The starting design is a 64-residue minibinder that lays its first strand alongside a strand of its target, a phage tail protein from Actinomycetes, and rests its first helix against the neighbouring strands. All structures and binding outcomes here are inferred by computation, and none has been measured.

Target sequence: MNRLMVFLDAIRDHLDSHALPPACSVEVTTWAAPVTVALDTDTLPGVVAGLATWAATLDGARVSLWRTPDGARVQLELTGRTPCGIPVRVYGGVPFDPSTFPDLPPQTDQDMPVWLLREWARAGEEAA

Starting binder sequence: NYHIHLTIFFFPSAEGVEERLRPKLREQNELRERDGLRRVDALSRPIYTEDGRPIVIVVSLVEA

Predicted complex (target, then binder):
Amino acid sequence: MNRLMVFLDAIRDHLDSHALPPACSVEVTTWAAPVTVALDTDTLPGVVAGLATWAATLDGARVSLWRTPDGARVQLELTGRTPCGIPVRVYGGVPFDPSTFPDLPPQTDQDMPVWLLREWARAGEEAA
Amino acid sequence: NYHIHLTIFFFPSAEGVEERLRPKLREQNELRERDGLRRVDALSRPIYTEDGRPIVIVVSLVEA
């Protein structure tokens, strides 16, 4: 079985079946790592809207934050599985802002509830 | 034992591909370092679709 082709077909089918935001990259491995999708946006409203849209399409969706070691950036990450069982990781990066991320030290992972992601996505739509 | 990581970058036009790729590679390398993987610093030449849109393919080998 060609694992790369299985994962590529699965992610293509998922993207074809849903109205998902533009991606700037897709990473696939020959190992049981998740298919990784990078969102084509670097703003907090764009990233949270894209992740919220993805979360509605995946089983077992979980959200986390990671502040880079130099402290300058935060990656927001959504993980889950497609209905057919393919693990997916979707992420976007934004500049760190202490008013947005008040308790997030550098080089720290922090879980984020999906309902809070949706709250941030709604707030971003309102401000647009 | 090696694992293949295939990353496909998509660009809307030929304008400024290298400048657009640089921050995206930085983001990917941040994620790789978070995952305990080696950075990828080599740049590949873009491949162009029939309609002229650039795609950059990065292939790396990672020890299992």

Binder residues I4, L6, I8 and F10 pair through backbone hydrogen bonds with target T30, V28, V26 and C24, respectively. Between them, binder H5, T7 and F9 lie against target T29, E27 and S25. The helix relies more on charge: binder E27 and E30 form salt bridges with target R73, binder R34 with target E77 and D109, and binder D35 with target R89. Note that each chain has an E27.

Each trial mutates the binder and compares the result with the baseline, the best design so far.

Trial 1 combines L6Y, K24I and E27N. Under these mutations, predicted affinity for the target goes down. In the baseline, binder L6 pairs with target V28, binder K24 touches target C24, and binder E27 bridges to target R73. Asparagine lacks the charge for that bridge, which may matter, but the variant cannot be placed reliably and no single mutation can be blamed. The starting design remains the baseline.

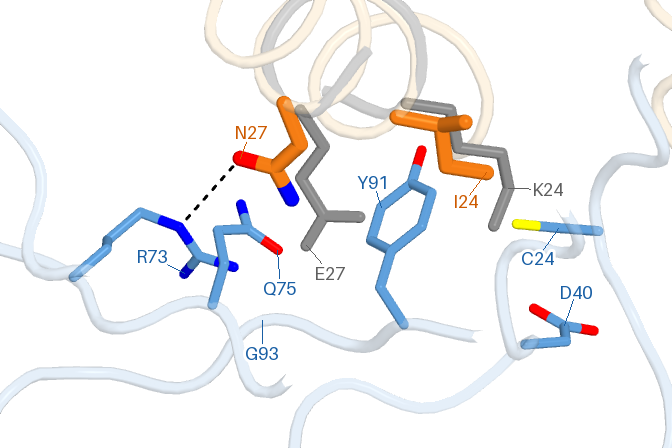
Binder mutations E27N and K24I near target C24, D40, R73 and Q75, with old side chains gray, new ones orange and target residues blue. These views use one predicted model apiece and draw its polar contacts as dashes; a bond that most other predictions lack is treated as absent in the text.

Trial 2 makes E30L, in the helix. Predicted binding by this variant far surpasses that of the baseline. The glutamate touches target W66 and T68, bridges to R73 and hydrogen-bonds to Q75; leucine keeps only the T68 contact. Meanwhile binder E27 gains a hydrogen bond and packing with target Q75, and binder R26 no longer sits close to the like-charged target R73. Plausibly one glutamate is enough here, and a nonpolar neighbour costs less to shield from water. E30L is carried forward.

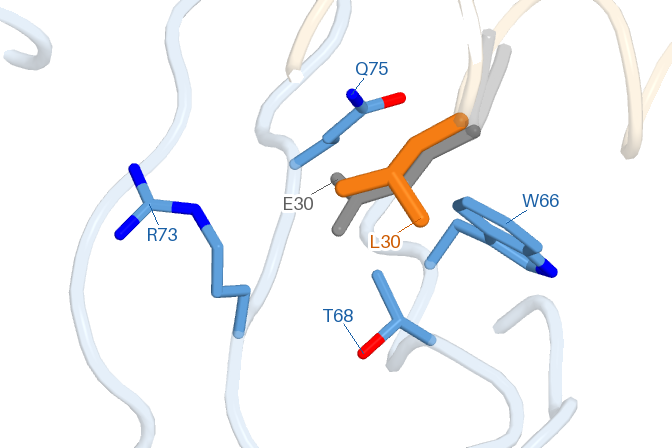
Binder E30L beside target W66, T68, R73 and Q75.

Trial 3 makes L6I, in the first strand. If it goes ahead, the baseline is expected to be matched as a binder. Isoleucine keeps the backbone bond to target V28 and gives up leucine's packing against that residue. Its β-branched shape suits a strand, which may compensate. The baseline keeps L6.

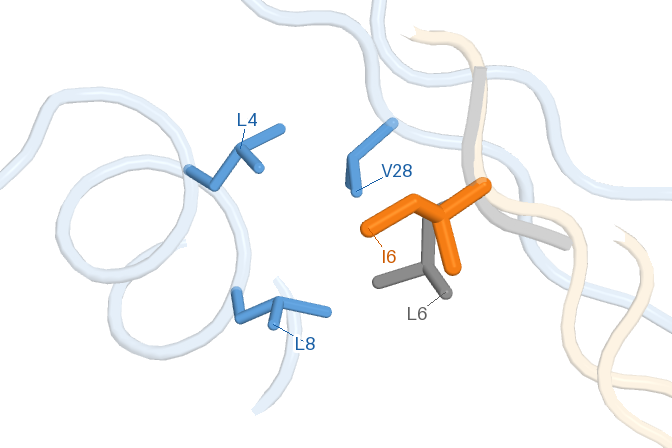
Binder L6I with target L4, L8 and V28.

Trial 4 makes F9Y, further along the strand. Versus the baseline, it is predicted to bind worse. Either ring lies against target S25, so the added hydroxyl finds no new partner, while binder L6 loses its packing with target V28. That loss could reflect a small shift of the strand. F9 stays.

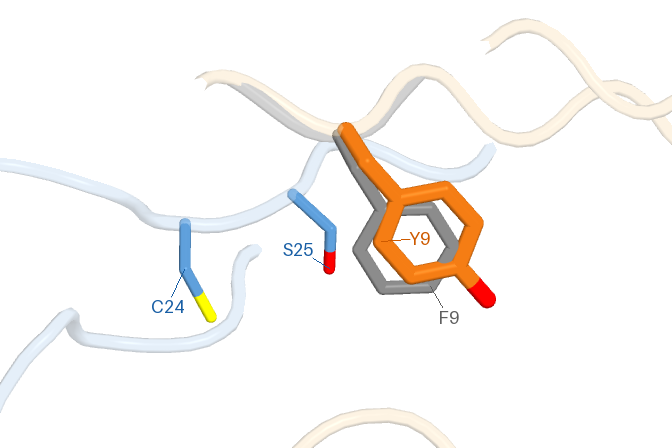
Binder F9Y next to target C24 and S25.

Trial 5 combines L6I, K24L and L30E. My read of the prediction is a probable large loss in affinity. The variant has no dependable bound arrangement. Restoring glutamate undoes the helpful change beside target T68, and K24L removes the charge that, in this baseline, bridges to target D40. Both are likelier causes than L6I, which is neutral alone. The set is dropped.

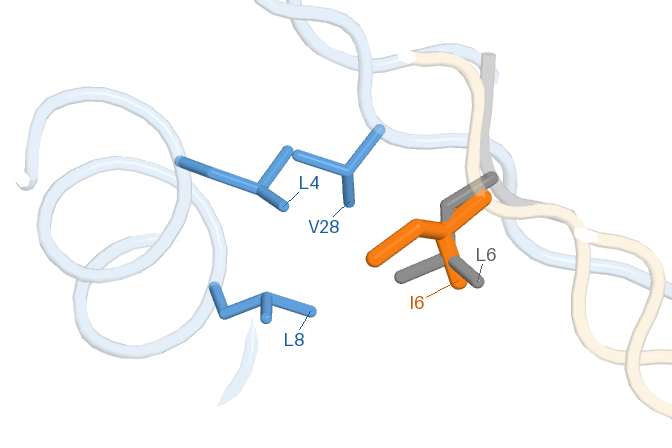
Binder L6I among target L4, L8 and V28.

Trial 6 combines L6E, E27L and L30Y. Under these mutations, modelled affinity falls sharply. Again the binder's placement is uncertain, so we can reason only from the old contacts. A charge replaces the leucine against target V28, the glutamate serving target R73 and Q75 disappears, and a bulky ring replaces the leucine at target T68. Any of these could hurt, and none is kept.

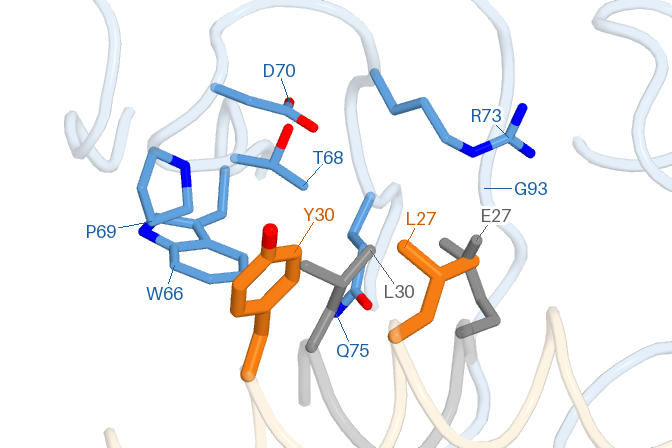
Binder E27L and L30Y near target W66, T68, R73 and Q75.

Trial 7 makes F9I. Computed binding by this variant trails that of the baseline. Isoleucine still touches target S25, and binder L37 picks up target W31, but the packing between binder L6 and target V28 is lost, as in trial 4. Position 9 may therefore influence how the rest of the strand sits. The baseline is unchanged.

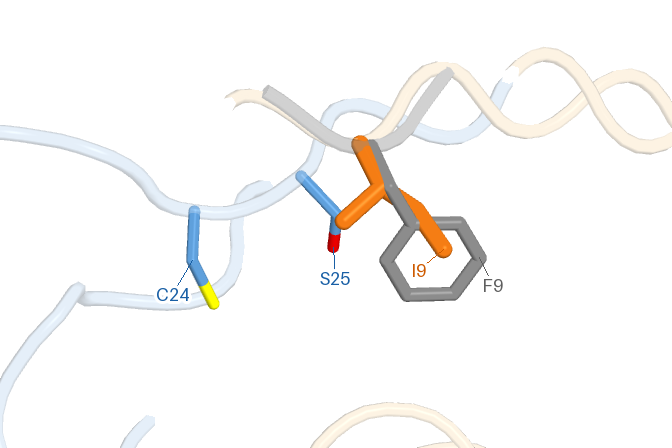
Binder F9I beside target C24 and S25.

Trial 8 makes L6T. If it goes ahead, the baseline is expected to be the better binder. Threonine preserves the backbone bond to target V28 but not the packing. It is β-branched like the tolerated isoleucine, so its smaller size or polar hydroxyl is the likely drawback among these nonpolar target residues. L6 stays.

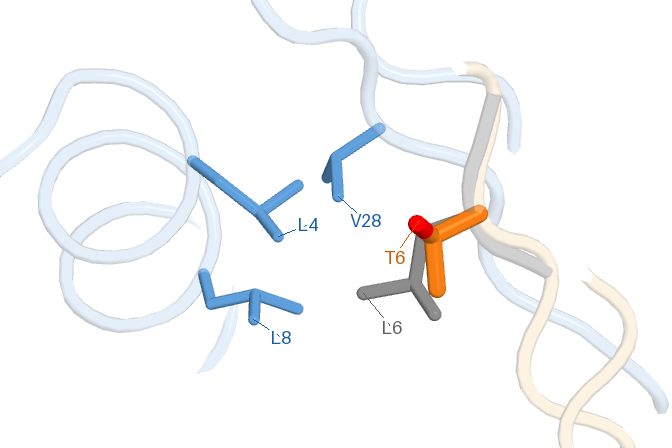
Binder L6T with target L4, L8 and V28.

Trial 9 makes L6Y alone. Versus the baseline, it binds worse in the prediction. Tyrosine keeps the backbone pairing and reaches target L4, but no longer nestles against target V28, and binder I4 loses its packing with target T30. The ring may be an awkward fit, and the mutation is discarded.

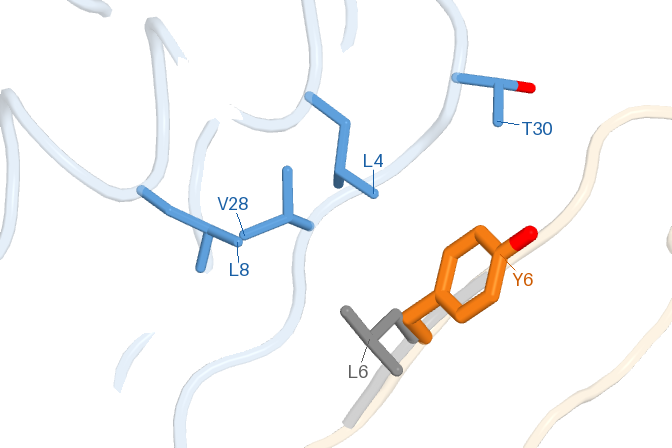
Binder L6Y near target L4, L8, V28 and T30.

Trial 10 combines L6K, K24R and L31F. I read the computed result as a probable loss in affinity. Lysine retains only the backbone bond to target V28, while arginine reproduces the old contacts with target C24 and D40. Phenylalanine keeps target Y91 and trades R89 for E77. Elsewhere, binder E27 loses its backbone hydrogen bond with target Q75, binder L30 leaves target T68, and binder R34 approaches the like-charged target R89. The cost could lie in strand or helix, and the baseline stands.

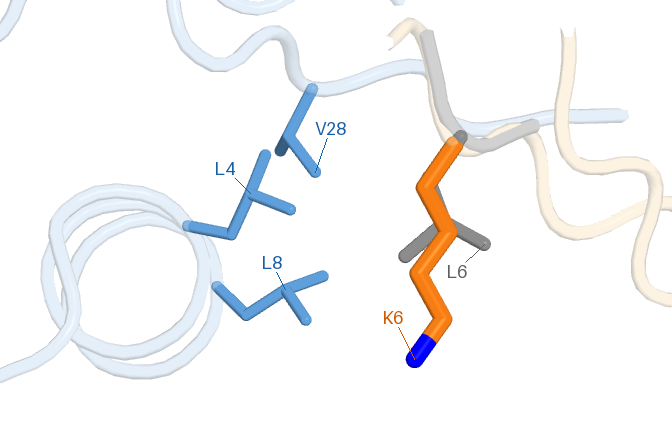
Binder L6K beside target L4, L8 and V28.

Trial 11 isolates L6K. Under this mutation, predicted affinity drops. The backbone bond survives, but packing with target V28 goes, and binder R34 again sits near target R89. A charged side chain seems ill suited to this nonpolar patch, and could account for the loss in trial 10. It is not kept.

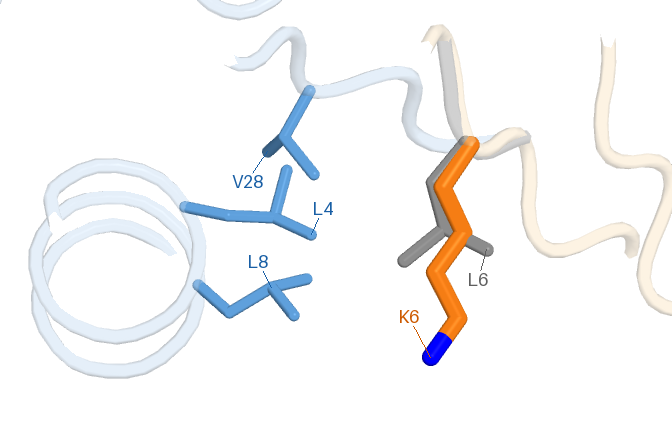
Binder L6K, with target L4, L8 and V28 drawn.

Trial 12 makes Q28L, in the helix. Modelled binding by this variant surpasses that of the baseline. Both glutamine and leucine only graze target E27 and Y91, so direct contacts explain little. Elsewhere, hydrogen bonds appear from binder T7 to target E27 and from binder R34 to target S64, while binder R32 loses its salt bridge to target E27. Leucine may steady the helix or adjust its seating. Q28L joins E30L in the baseline.

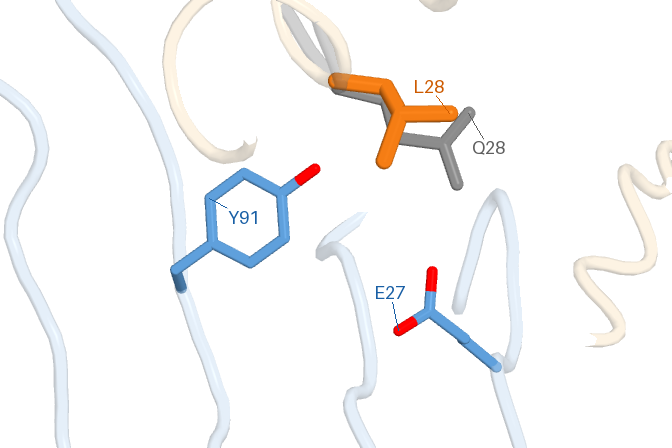
Binder Q28L near target E27 and Y91.

Trial 13 combines H5F, L6I and K24E. If these go ahead, the baseline is expected to be roughly matched. Phenylalanine keeps histidine's contact with target T29 but loses its hydrogen bond to target E27. Isoleucine shifts its packing from target V28 to L4. Glutamate still touches target C24, but replaces the salt bridge to target D40 with a pairing of like charges. Gains and losses may be cancelling. The baseline stays as it is.

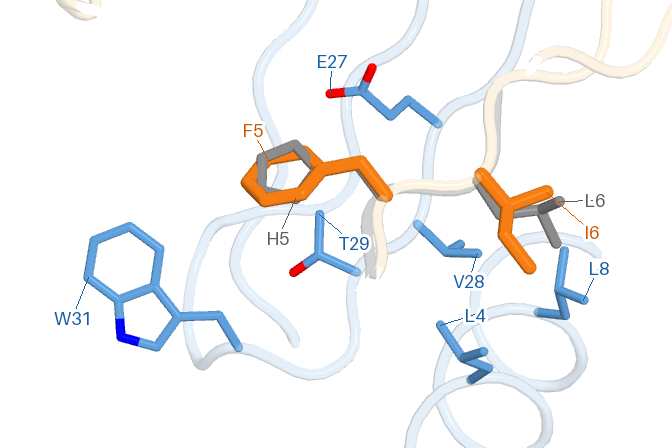
Binder L6I and H5F with target L4, E27, V28, T29 and W31.

Trial 14 repeats F9Y, now with Q28L present. Versus the baseline, it is predicted to bind far worse. Tyrosine rests against target S25 just as phenylalanine does, and the contacts offer no explanation for so large a drop. The variant is set aside.

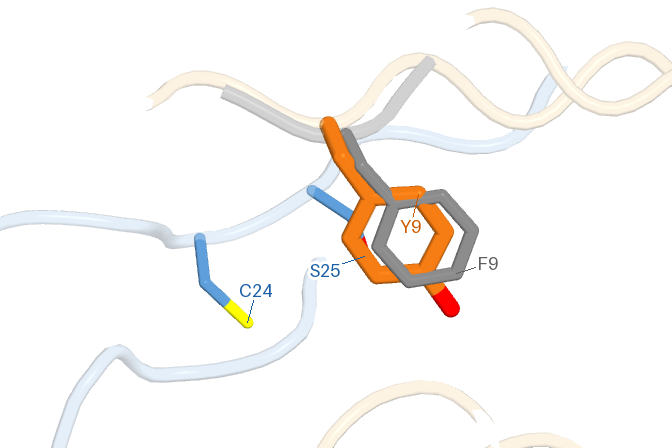
Binder F9Y alongside target C24 and S25.

Trial 15 combines H5F, L6I and F9Y. My read of the prediction is a probable gain in affinity. Binder F5 gives up histidine's hydrogen bond but spreads across target E27, T29 and W31. Binder I6 leans on target L4 while keeping its backbone bond to V28, and binder Y9 stays on target S25. Binder H3 gains hydrogen bonding and packing with target T30, as binder I4 loses its packing there.

All three mutations are carried forward, although F9Y alone is twice unfavourable and L6I alone is neutral. The strand perhaps settles differently when they come together. H5F is untested alone, so the credit belongs to the combination.

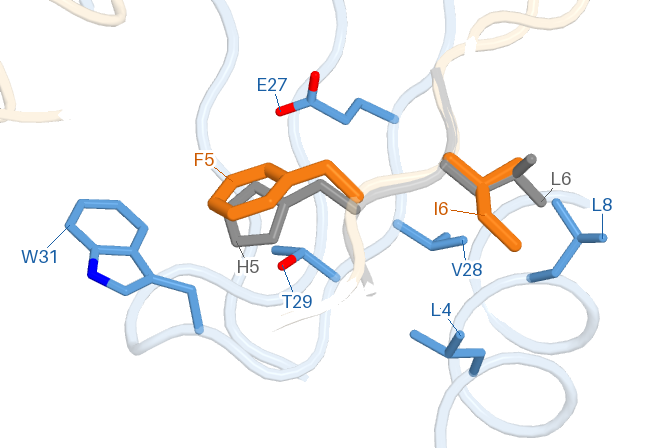
Binder H5F and L6I beside target L4, E27, V28, T29 and W31.

Trial 16 combines K24E, E50P and S60D. Under these mutations, computed affinity goes down steeply. Binder position 24 again swaps attraction to target D40 for like-charge proximity, and binder H3 loses its hold on target T30. Binder positions 50, in a loop, and 60, in the third strand, make no lasting target contact before or after. Repulsion may contribute, but K24E also appears in the neutral trial 13, so it need not be the whole cause. None is retained.

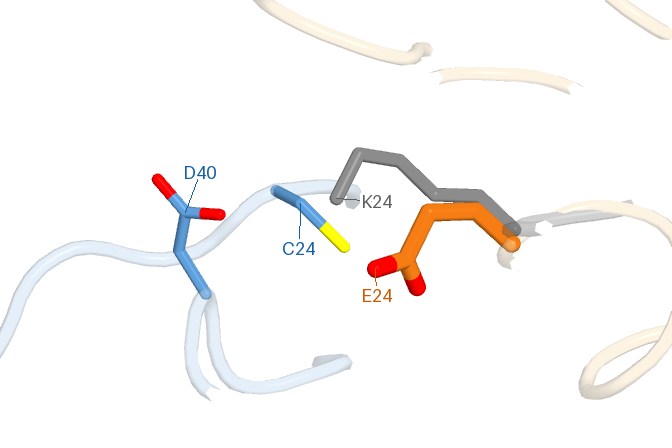
Binder K24E next to target C24 and D40.

Trial 17 combines I8Q, L28I and R34E. Predicted binding by this variant falls far behind that of the baseline. No trustworthy bound structure emerges. In the baseline, binder R34 lies against target W66, hydrogen-bonds to S64 and bridges to E77 and D109, so reversing its charge is a natural suspect. However, I8Q alters a residue paired with target V26, and L28I puts a β-branched residue in the helix. Their effects cannot be separated, and all are dropped.

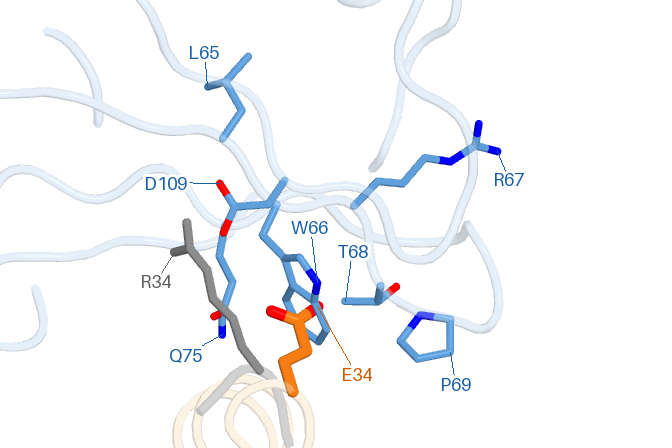
Binder R34E, with the variant laid onto the earlier design's pose, near target W66, T68, Q75 and D109.

Trial 18 makes P46M, in a loop. If it goes ahead, the baseline is expected to be the better binder by a wide margin. Neither residue engages the target consistently, yet binder H3 loses its contacts with target T30 and binder I4 resumes packing there, as in trial 16. Proline's rigidity may support the fold that presents the first strand. P46 stays.

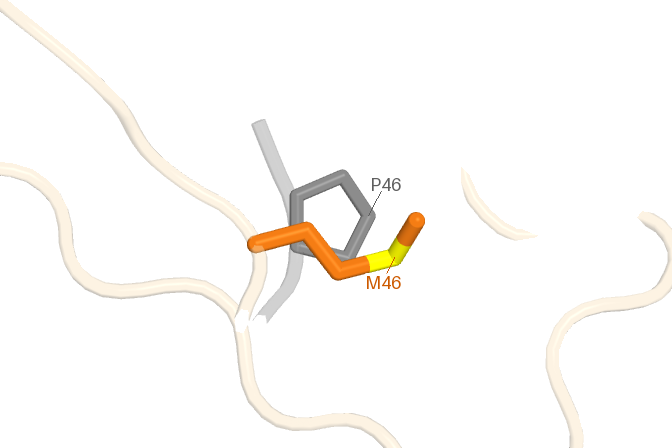
Binder P46M, with no target residue close enough to draw.

Trial 19 isolates E50P. Versus the baseline, it is predicted to bind about equally well. Neither glutamate nor proline keeps contact with the target. This tolerance suggests that the loss in trial 16 comes from K24E, S60D or the mutations acting together. E50P is not adopted.

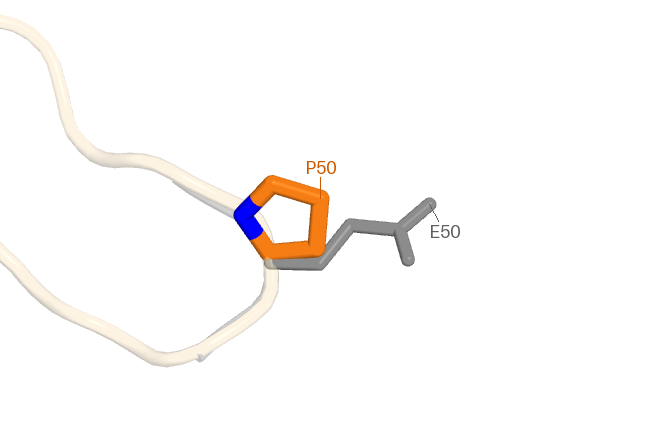
Binder E50P, with no target residue within drawing range.

The best design overall is the one from trial 15, carrying H5F, L6I, F9Y, Q28L and E30L. It is predicted to bind far better than the starting design, and its interface is modelled with confidence.

Final binder sequence: NYHIFITIYFFPSAEGVEERLRPKLRELNLLRERDGLRRVDALSRPIYTEDGRPIVIVVSLVEA

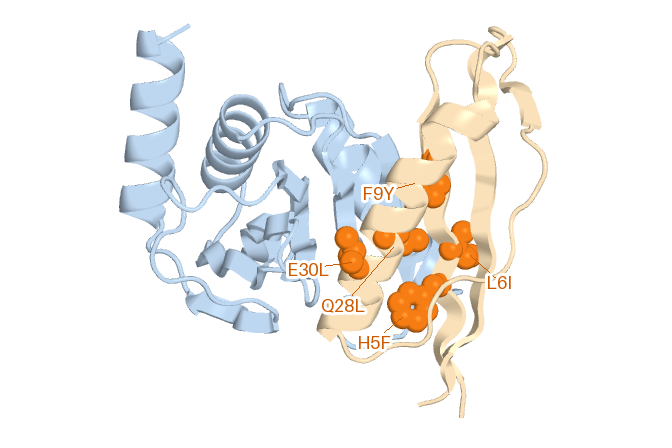
The whole final complex, with the target pale blue, the binder pale orange and side chains that differ from the start as orange spheres.

For this target, the predictions favor a binder strand whose positions 4, 6, 8 and 10 pair with the backbone of target T30, V28, V26 and C24. Binder position 6 does best with leucine or isoleucine, near target L4 and V28. Phenylalanine at binder position 5 and tyrosine at 9 are supported as a set with I6, an arrangement in which binder H3 also engages target T30. Outside that set, phenylalanine is preferred at 9.

On the binder helix, the predictions favor leucine at 28 and 30 amid complementary charges: K24 for target D40, E27 for target R73, R34 for target E77 and D109, and D35 for target R89. The case for those charges rests on modelled contacts and combined mutations, since none is changed alone. The predictions argue against removing or reversing them, against polar, charged or bulky replacements at binder position 6, and against assuming that a loop residue such as binder P46 is free to change because it makes no steady contact with the target.